Designing a nanobody against an abortive phage infection protein

Target, abortive phage infection protein: MDEQQATKILDQLRDGEVEEIHIKKDDFLLFRPFLVTRPDFKRFRGIAQRGGDVVYHYLDVARS

Starting nanobody, numbered sequentially along its chain: EVQLVESGGGVVQPGGSLRLSCAASGFTFSNYRMYWYRQAAGIERELIASIRSEGRIYYVDSVKGRFTISRDNSENTMYLQMNSLRAEDTGLYYCASRPKDRPGLGDGGKYWGQGTLVTVSS

The predicted pose of the binder on its target:
């Protein structure tokens, strides 16, 4: 996973094109820097899956 | 008790305009994401536009620049202004809603209206 791929899927989730994105465990370390540096980082909510994958949703109201 | 009632469908010539409404009841409207889907004969329903509780809007590429989604939380109503209509816009238009903070559940997590028919023909 590279910067262009990560930015695209995060933007699709932000914009409402998709309701959720699934990040495989093996991609997480490559993905995380692109997520945590976003201005809207606190609007992403990750839900851990069995096996270490994470499903992300975009919140209408940022996490406090 | 949740109800979504679409209206405003009809027959219109290519290049014409229609305004659809979705009247909502049975839930706190301002806490819900709202969606317009359309279904042409023989095709799965497609998401064409959505509007979130904080106002963020999405359009599918085929309607950008022609359709405008809006919501009026004081009237519990969502609208779709459809301009420059084309024959391929013909179909049954559905209003849908879901709570703003629930994970995506596909169609199983949404409430649906009955649909309003839009026919674009010369």
């Amino acid at each position: 996973m590279d910067e262009q791929q990560a930015t695209k899927i995060l933007d699709q989730l932000r914009d409402g094109e998709v309701e959720e994105i699934h990040i495989k465990k093996d991609d997480f370390l490559l993905f995380r820097p692109f997520l945590v540096t976003r201005p809207d980082f606190k609007r992403f909510r990750g839900i851990a899956q069995r096996g270490g994958d994470v499903v992300y949703h975009y919140l209408d109201v940022a996490r406090s | 008790e949740v109800q979504l009632v679409e209206s405003g469908g009809g027959v219109v010539q290519p290049g014409g305009s229609l305004r659809l409404s979705c009247a909502a009841s049975g839930f706190t409207f301002s806490n819900y994401r709202m969606y317009w889907y359309r279904q042409a004969a023989g095709i799965e329903r497609e998401l064409i536009a959505s509007i979130r509780s904080e106002g963020r809007i999405y359009y599918v590429d085929s309607v950008k620049g022609r359709f405008t989604i809006s919501r009026d939380n004081s009237e519990n109503t969502m609208y779709l202004q459809m301009n420059s209509l084309r024959a391929e816009d013909t179909g049954l238009y559905y209003c849908a809603s879901r709570p703003k903070d629930r994970p995506g559940l596909g169609d199983g997590g949404k409430y649906w209206g009955q649909g309003t028919l839009v026919t674009v023909s010369s």

Every structure and outcome here is a computer prediction, with no laboratory measurement behind it.

What happens when the binder takes Ile57→Leu and Tyr58→Trp in CDR2?

Result: Predicted binding is weaker, so the starting design remains the parent, the best design so far. The binder's Ile57 has no stable contact, while its Tyr58 rests against target Asp15, Gly16 and Glu17. Tryptophan may be too bulky there, but the variant cannot be placed reliably.

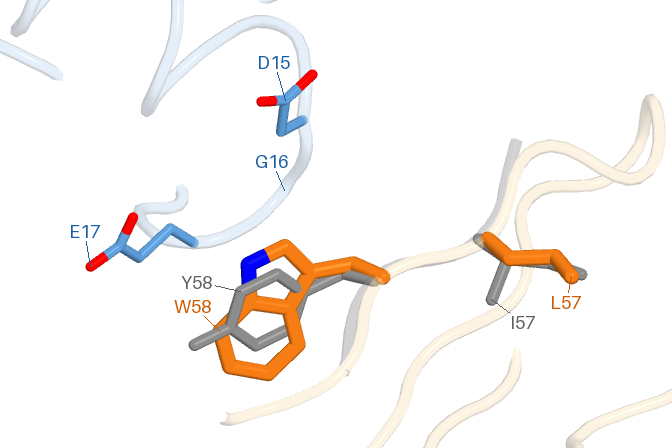
Ile57→Leu and Tyr58→Trp overlaid on the parent's pose, with old side chains gray, new ones orange and target Asp15, Gly16 and Glu17 blue. Each close-up shows one of several predicted models, with close polar atoms joined by dashes; the text goes by what most predictions agree on, which may be fewer bonds.

How do Ser53→Arg and Arg56→Trp in CDR2 fare?

Result: The predicted effect is negative, and the pose is uncertain. The parent's Ser53 hydrogen-bonds to target Asp60, and its Arg56 forms a salt bridge with target Asp15, which uncharged tryptophan cannot reproduce.

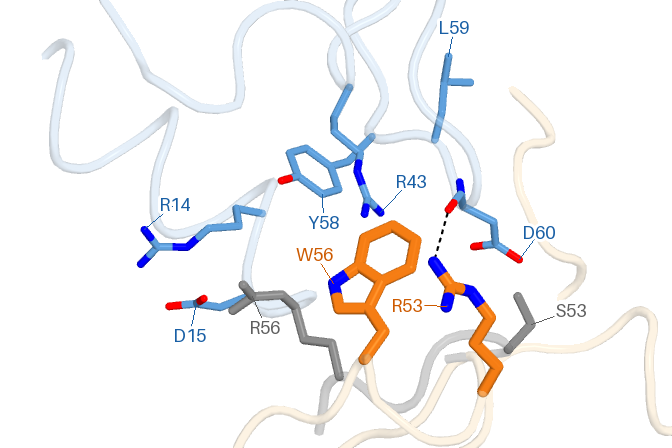
Ser53→Arg and Arg56→Trp near target Arg14, Asp15 and Asp60.

What about Ser53→Pro with Tyr58→Gly, also in CDR2?

Result: The modelled interface deteriorates, leaving no clear pose. Proline lacks serine's hydroxyl and backbone NH for bonding to target Asp60, and glycine has no ring to lay against the target's Asp15 to Glu17 stretch.

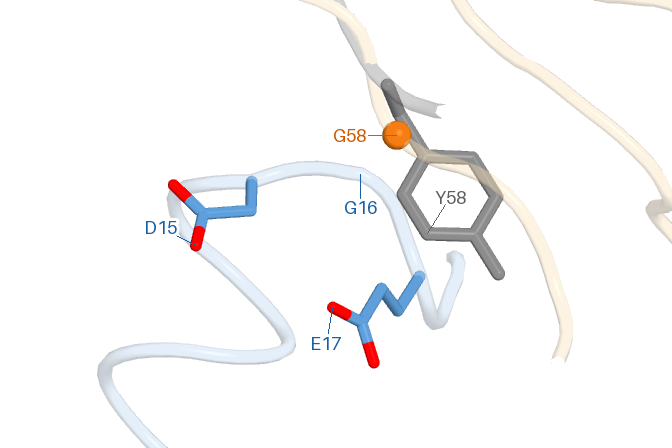
Tyr58→Gly beside target Asp15, Gly16 and Glu17.

What do Arg52→Val and Ser53→Tyr do in the same loop?

Result: They are expected to reduce affinity. Binder Arg52 hydrogen-bonds to the backbone of target Leu13 and Arg14 and lies against target Tyr58 and Asp60. The new contacts are unresolved, but valine's short side chain cannot donate those bonds.

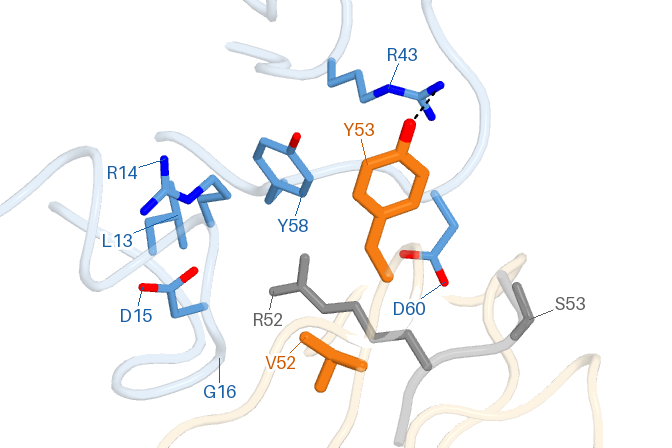
Arg52→Val and Ser53→Tyr with target Leu13, Arg14, Tyr58 and Asp60.

And if Ser53→Tyr comes with Arg56→Glu?

Result: This variant is predicted to bind more weakly, in no definite orientation. Glutamate cannot keep the salt bridge to target Asp15, and tyrosine may not fit where serine meets target Asp60.

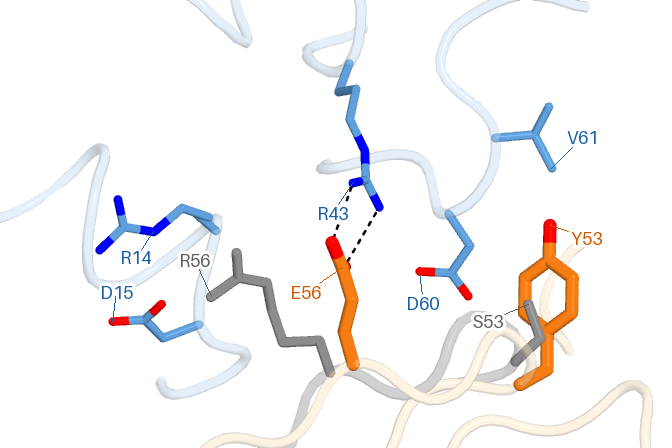
Ser53→Tyr and Arg56→Glu near target Asp15, Arg43 and Asp60.

How does CDR2 respond to Glu54→Arg and Tyr58→Ala?

Result: Predicted binding weakens, and placement is unreliable. Binder Glu54 pairs with target Arg43, so reversing its charge may bring repulsion, while alanine gives up the tyrosine ring's packing surface.

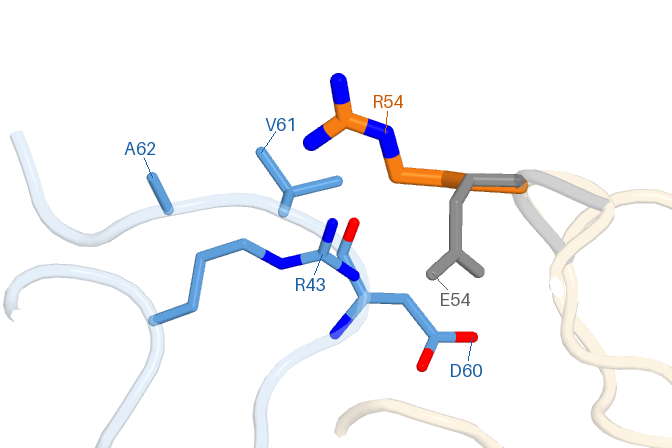
Glu54→Arg overlaid on the parent's pose, near target Arg43 and Asp60.

What follows from Arg33→Ile in CDR1 and Asp101→Tyr in CDR3?

Result: The predicted effect is negative, with no dependable pose. Binder Arg33 bridges two target acids, Glu19 and Asp60, which isoleucine cannot do. Binder Asp101 only grazes the target, though a large ring there could also interfere.

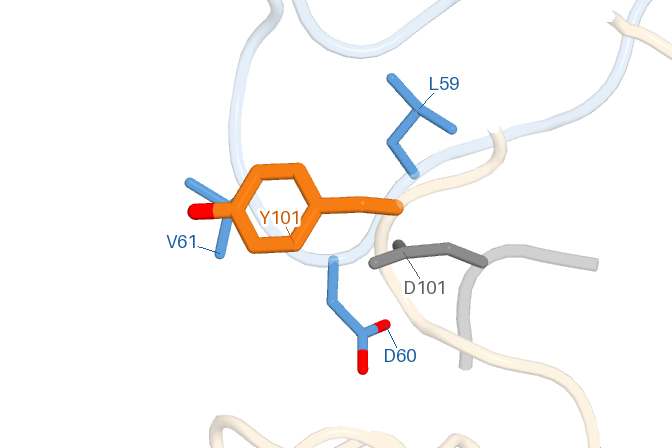
Asp101→Tyr beside target Leu59, Asp60 and Val61.

What of Gly55→Asp in CDR2 with Gly104→Trp in CDR3?

Result: The modelled interface deteriorates and becomes ill defined. Binder Gly55 has no persistent partner and Gly104 merely brushes target Glu20, so the contacts do not explain this outcome.

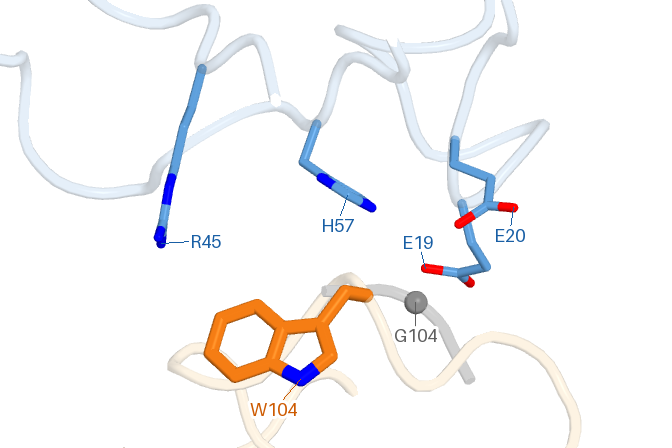
Gly104→Trp near target Glu19, Glu20 and His57.

How do Arg33→Asn in CDR1 and Pro103→His in CDR3 compare with the parent?

Result: Affinity is expected to fall, and the new geometry is uncertain. Asparagine lacks the charge to bridge target Glu19 and Asp60, and histidine may disturb the loop where proline leans on target His57.

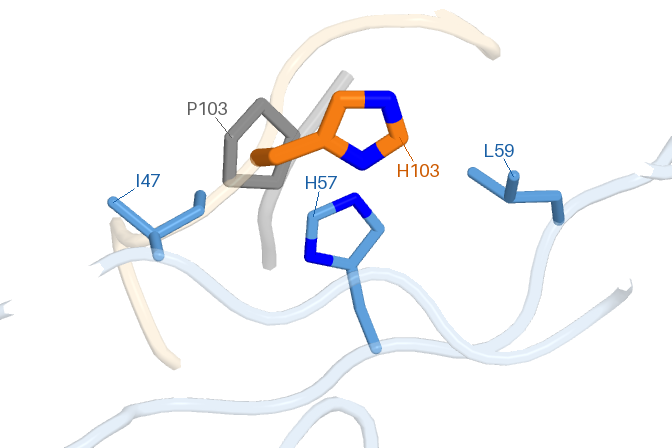
Pro103→His with target Ile47, His57 and Leu59.

What is the effect of Arg52→Ile in CDR2 and Gly104→Ser in CDR3?

Result: Predicted binding is weaker, without a settled pose. Like valine, isoleucine has no side-chain donor for the backbone of target Leu13 and Arg14, although the serine could also contribute.

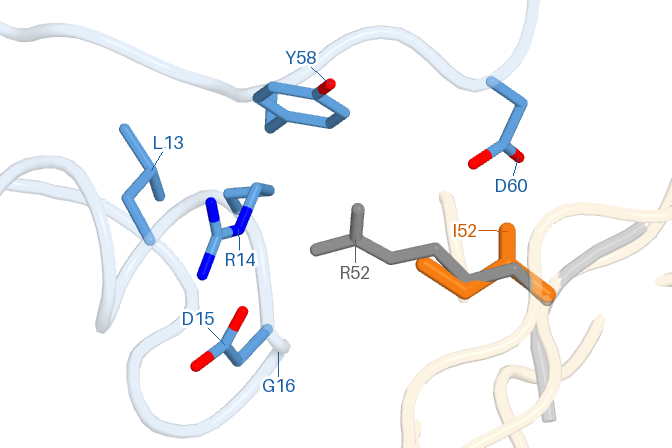
Arg52→Ile near target Leu13, Arg14 and Tyr58.

What if Tyr35→Leu in CDR1 accompanies Arg56→Lys in CDR2?

Result: The variant is predicted to bind more weakly, and its contacts are unclear. Lysine preserves the positive charge, but leucine lacks the hydroxyl with which binder Tyr35 can hydrogen-bond to target Glu19.

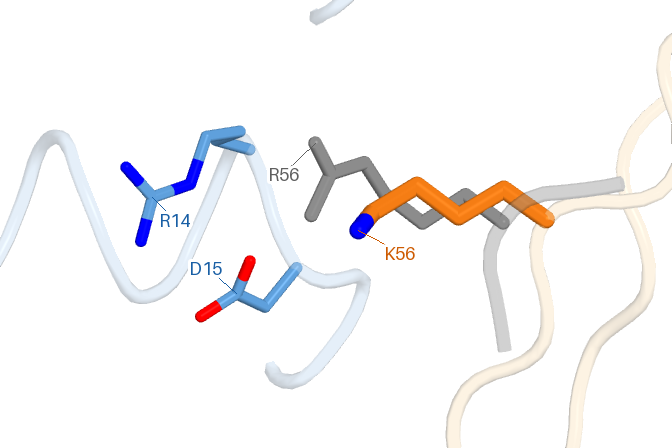
Arg56→Lys beside target Arg14 and Asp15.

How do Arg56→Asp in CDR2 and Lys100→Arg in CDR3 fare?

Result: Predicted binding is stronger, and this variant becomes the parent. Binder Arg56 pairs with target Asp15 but sits close to the target's positive Arg14. Asp56 avoids that like-charge contact and forms a salt bridge with target Arg43, taking over from binder Glu54, which now lies against target Val61. Arg100 rests on target Asp60 just as lysine does.

Elsewhere, binder Arg52 gains a salt bridge to target Asp60, and framework Leu47 meets target Glu17. Better charge matching may explain the gain, but neither substitution is tested alone.

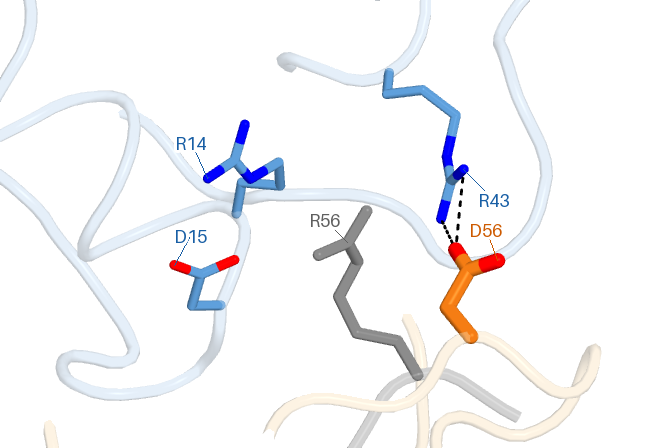
Arg56→Asp with target Arg14, Asp15 and Arg43.

What do Asp101→Val and Leu105→Lys in CDR3 do to this parent?

Result: The predicted effect is strongly negative, with no trustworthy pose. In the parent, Asp101 now touches target Leu59 and hydrogen-bonds to the backbone of target Asp60, a bond valine's side chain cannot make. Binder Leu105 hardly reaches target Glu20.

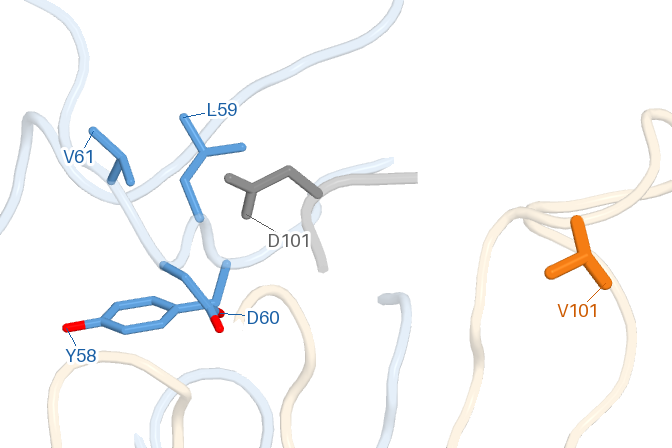
Asp101→Val overlaid on the parent's pose, beside target Leu59 and Asp60.

What about Tyr58→Asn in CDR2 with Pro103→His in CDR3?

Result: The modelled interface deteriorates sharply and loses definition. The parent's Tyr58 covers target Asp15 and Glu17, and its Pro103 sits against target Arg45 and Ile47. The more polar replacements may pack poorly.

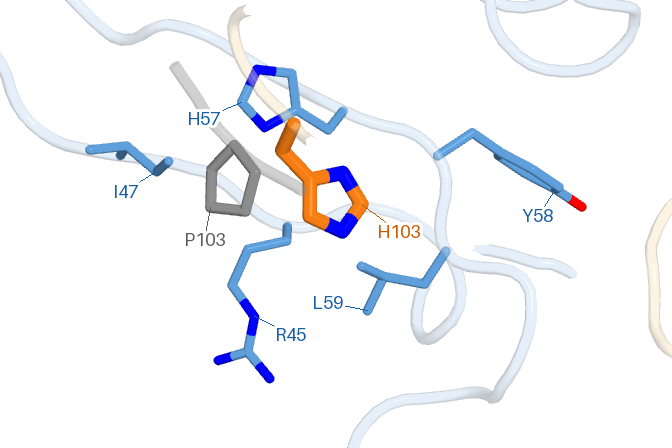
Pro103→His near target Arg45, Ile47 and His57.

How does CDR3 respond to Arg98→Trp and Asp101→Phe?

Result: The pair is expected to reduce affinity greatly. The variant's placement is uncertain, but tryptophan cannot replace binder Arg98's salt bridge to target Glu19, nor phenylalanine the hydrogen bond to target Asp60.

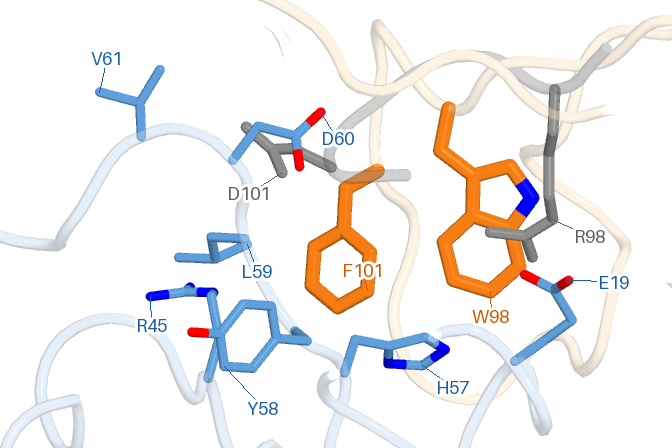
Arg98→Trp and Asp101→Phe with target Glu19, Leu59 and Asp60.

What happens with Arg52→Glu and Tyr58→Lys in CDR2?

Result: Predicted binding is far weaker, and no clear pose emerges. Glutamate would put a negative charge near target Asp60 and the backbone oxygens that accept arginine's hydrogen bonds. Lysine also removes the binder's ring from target Asp15 and Glu17.

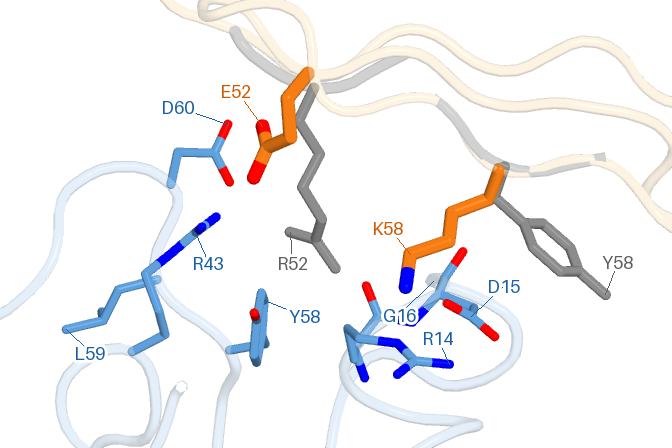
Arg52→Glu and Tyr58→Lys overlaid on the parent's pose, near target Arg14, Asp15 and Asp60.

What follows from Arg33→Asn in CDR1 and Asp101→Asn in CDR3?

Result: The variant is predicted to bind much more weakly, with unresolved contacts. Asparagine resembles aspartate in shape, so losing binder Arg33's salt bridges to target Glu19 and Asp60 is a plausible cause, though the two effects cannot be separated.

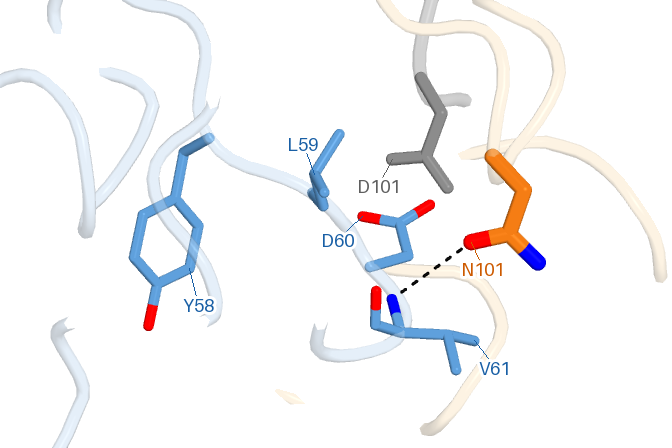
Asp101→Asn beside target Leu59 and Asp60.

What if Tyr35→Asn in CDR1 joins Gly106→Lys in CDR3?

Result: Expected affinity drops steeply, and the pose is undetermined. Asparagine may be too short to keep tyrosine's hydrogen bond to target Glu19. Binder Gly106 bonds to target Glu20 through its backbone, perhaps in a conformation lysine disfavors.

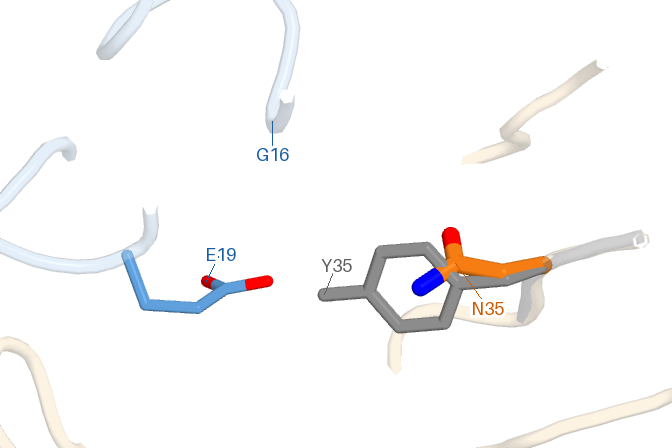
Tyr35→Asn overlaid on the parent's pose, with target Gly16 and Glu19.

What do Ser50→Arg and Arg52→Tyr do in CDR2?

Result: The modelled interface improves greatly, and both substitutions are kept. Binder Ser50 hydrogen-bonds to the backbone of target Asp15, whereas the longer Arg50 bonds to the backbones of both Arg14 and Asp15 and lies against Asp15. These target residues end a helix, where exposed carbonyl oxygens generally suit a positive donor.

Binder Tyr52 keeps arginine's packing against target Tyr58 and Asp60 and hydrogen-bonds to the backbone of target Arg14 and Gly16. It gives up the salt bridge to Asp60 but removes a positive charge near target Arg43. Framework Leu47 also gains contact with target Gly16. Together, the substitutions seem to satisfy the helix end with less repulsion.

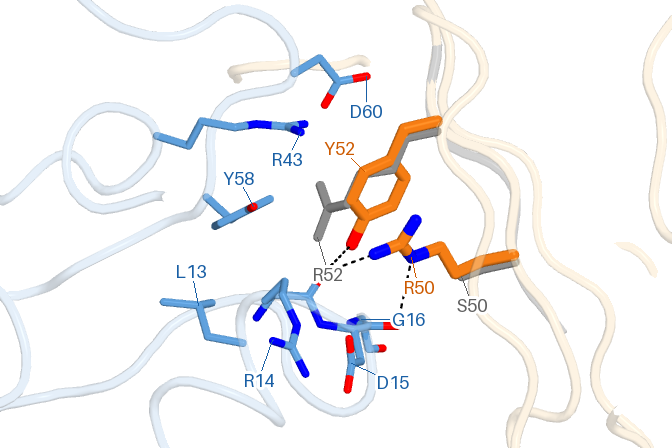
Ser50→Arg and Arg52→Tyr with target Arg14, Asp15, Gly16, Arg43, Tyr58 and Asp60.

The best design overall carries Ser50→Arg, Arg52→Tyr, Arg56→Asp and Lys100→Arg. Its interface is modelled with confidence, and it is predicted to bind far more tightly than the starting nanobody.

Final sequence: EVQLVESGGGVVQPGGSLRLSCAASGFTFSNYRMYWYRQAAGIERELIARIYSEGDIYYVDSVKGRFTISRDNSENTMYLQMNSLRAEDTGLYYCASRPRDRPGLGDGGKYWGQGTLVTVSS

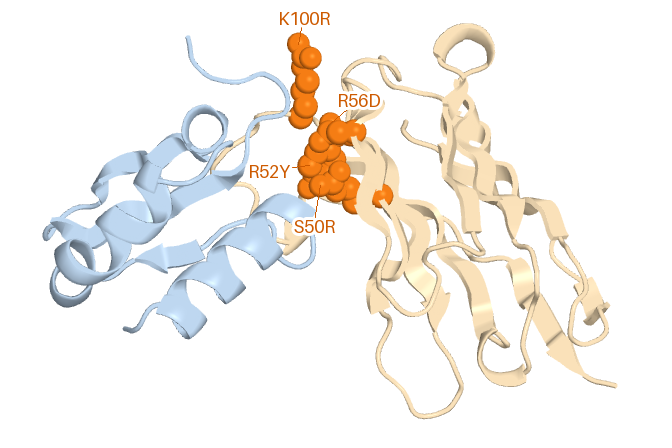
The final complex, with the target pale blue, the binder pale orange and side chains that differ from the start as orange spheres.

What does this target want from a binder? The predictions favor positive charges and hydrogen-bond donors around its Glu19 and Asp60. Binder Arg33 bridges both, Arg98, Lys110 and Tyr35 engage the glutamate, and the small Ser53 bonds to the aspartate. At the target's Arg14 to Gly16 backbone, they favor a long donor at binder position 50 together with an aromatic donor at 52, while aspartate at 56 complements target Arg43.

Around these, the favored design keeps its Tyr58 against target Asp15 and Glu17, its Asp101 bonded to the backbone of target Asp60, and its Pro103 against target Ile47 and His57.

The predictions disfavor variants that neutralize binder Arg33 or Arg98, put an aliphatic or acidic residue at 52, or replace Tyr35, Ser53, Tyr58, Asp101 or Pro103. Because every variant changes two residues, these preferences for single positions remain inferences.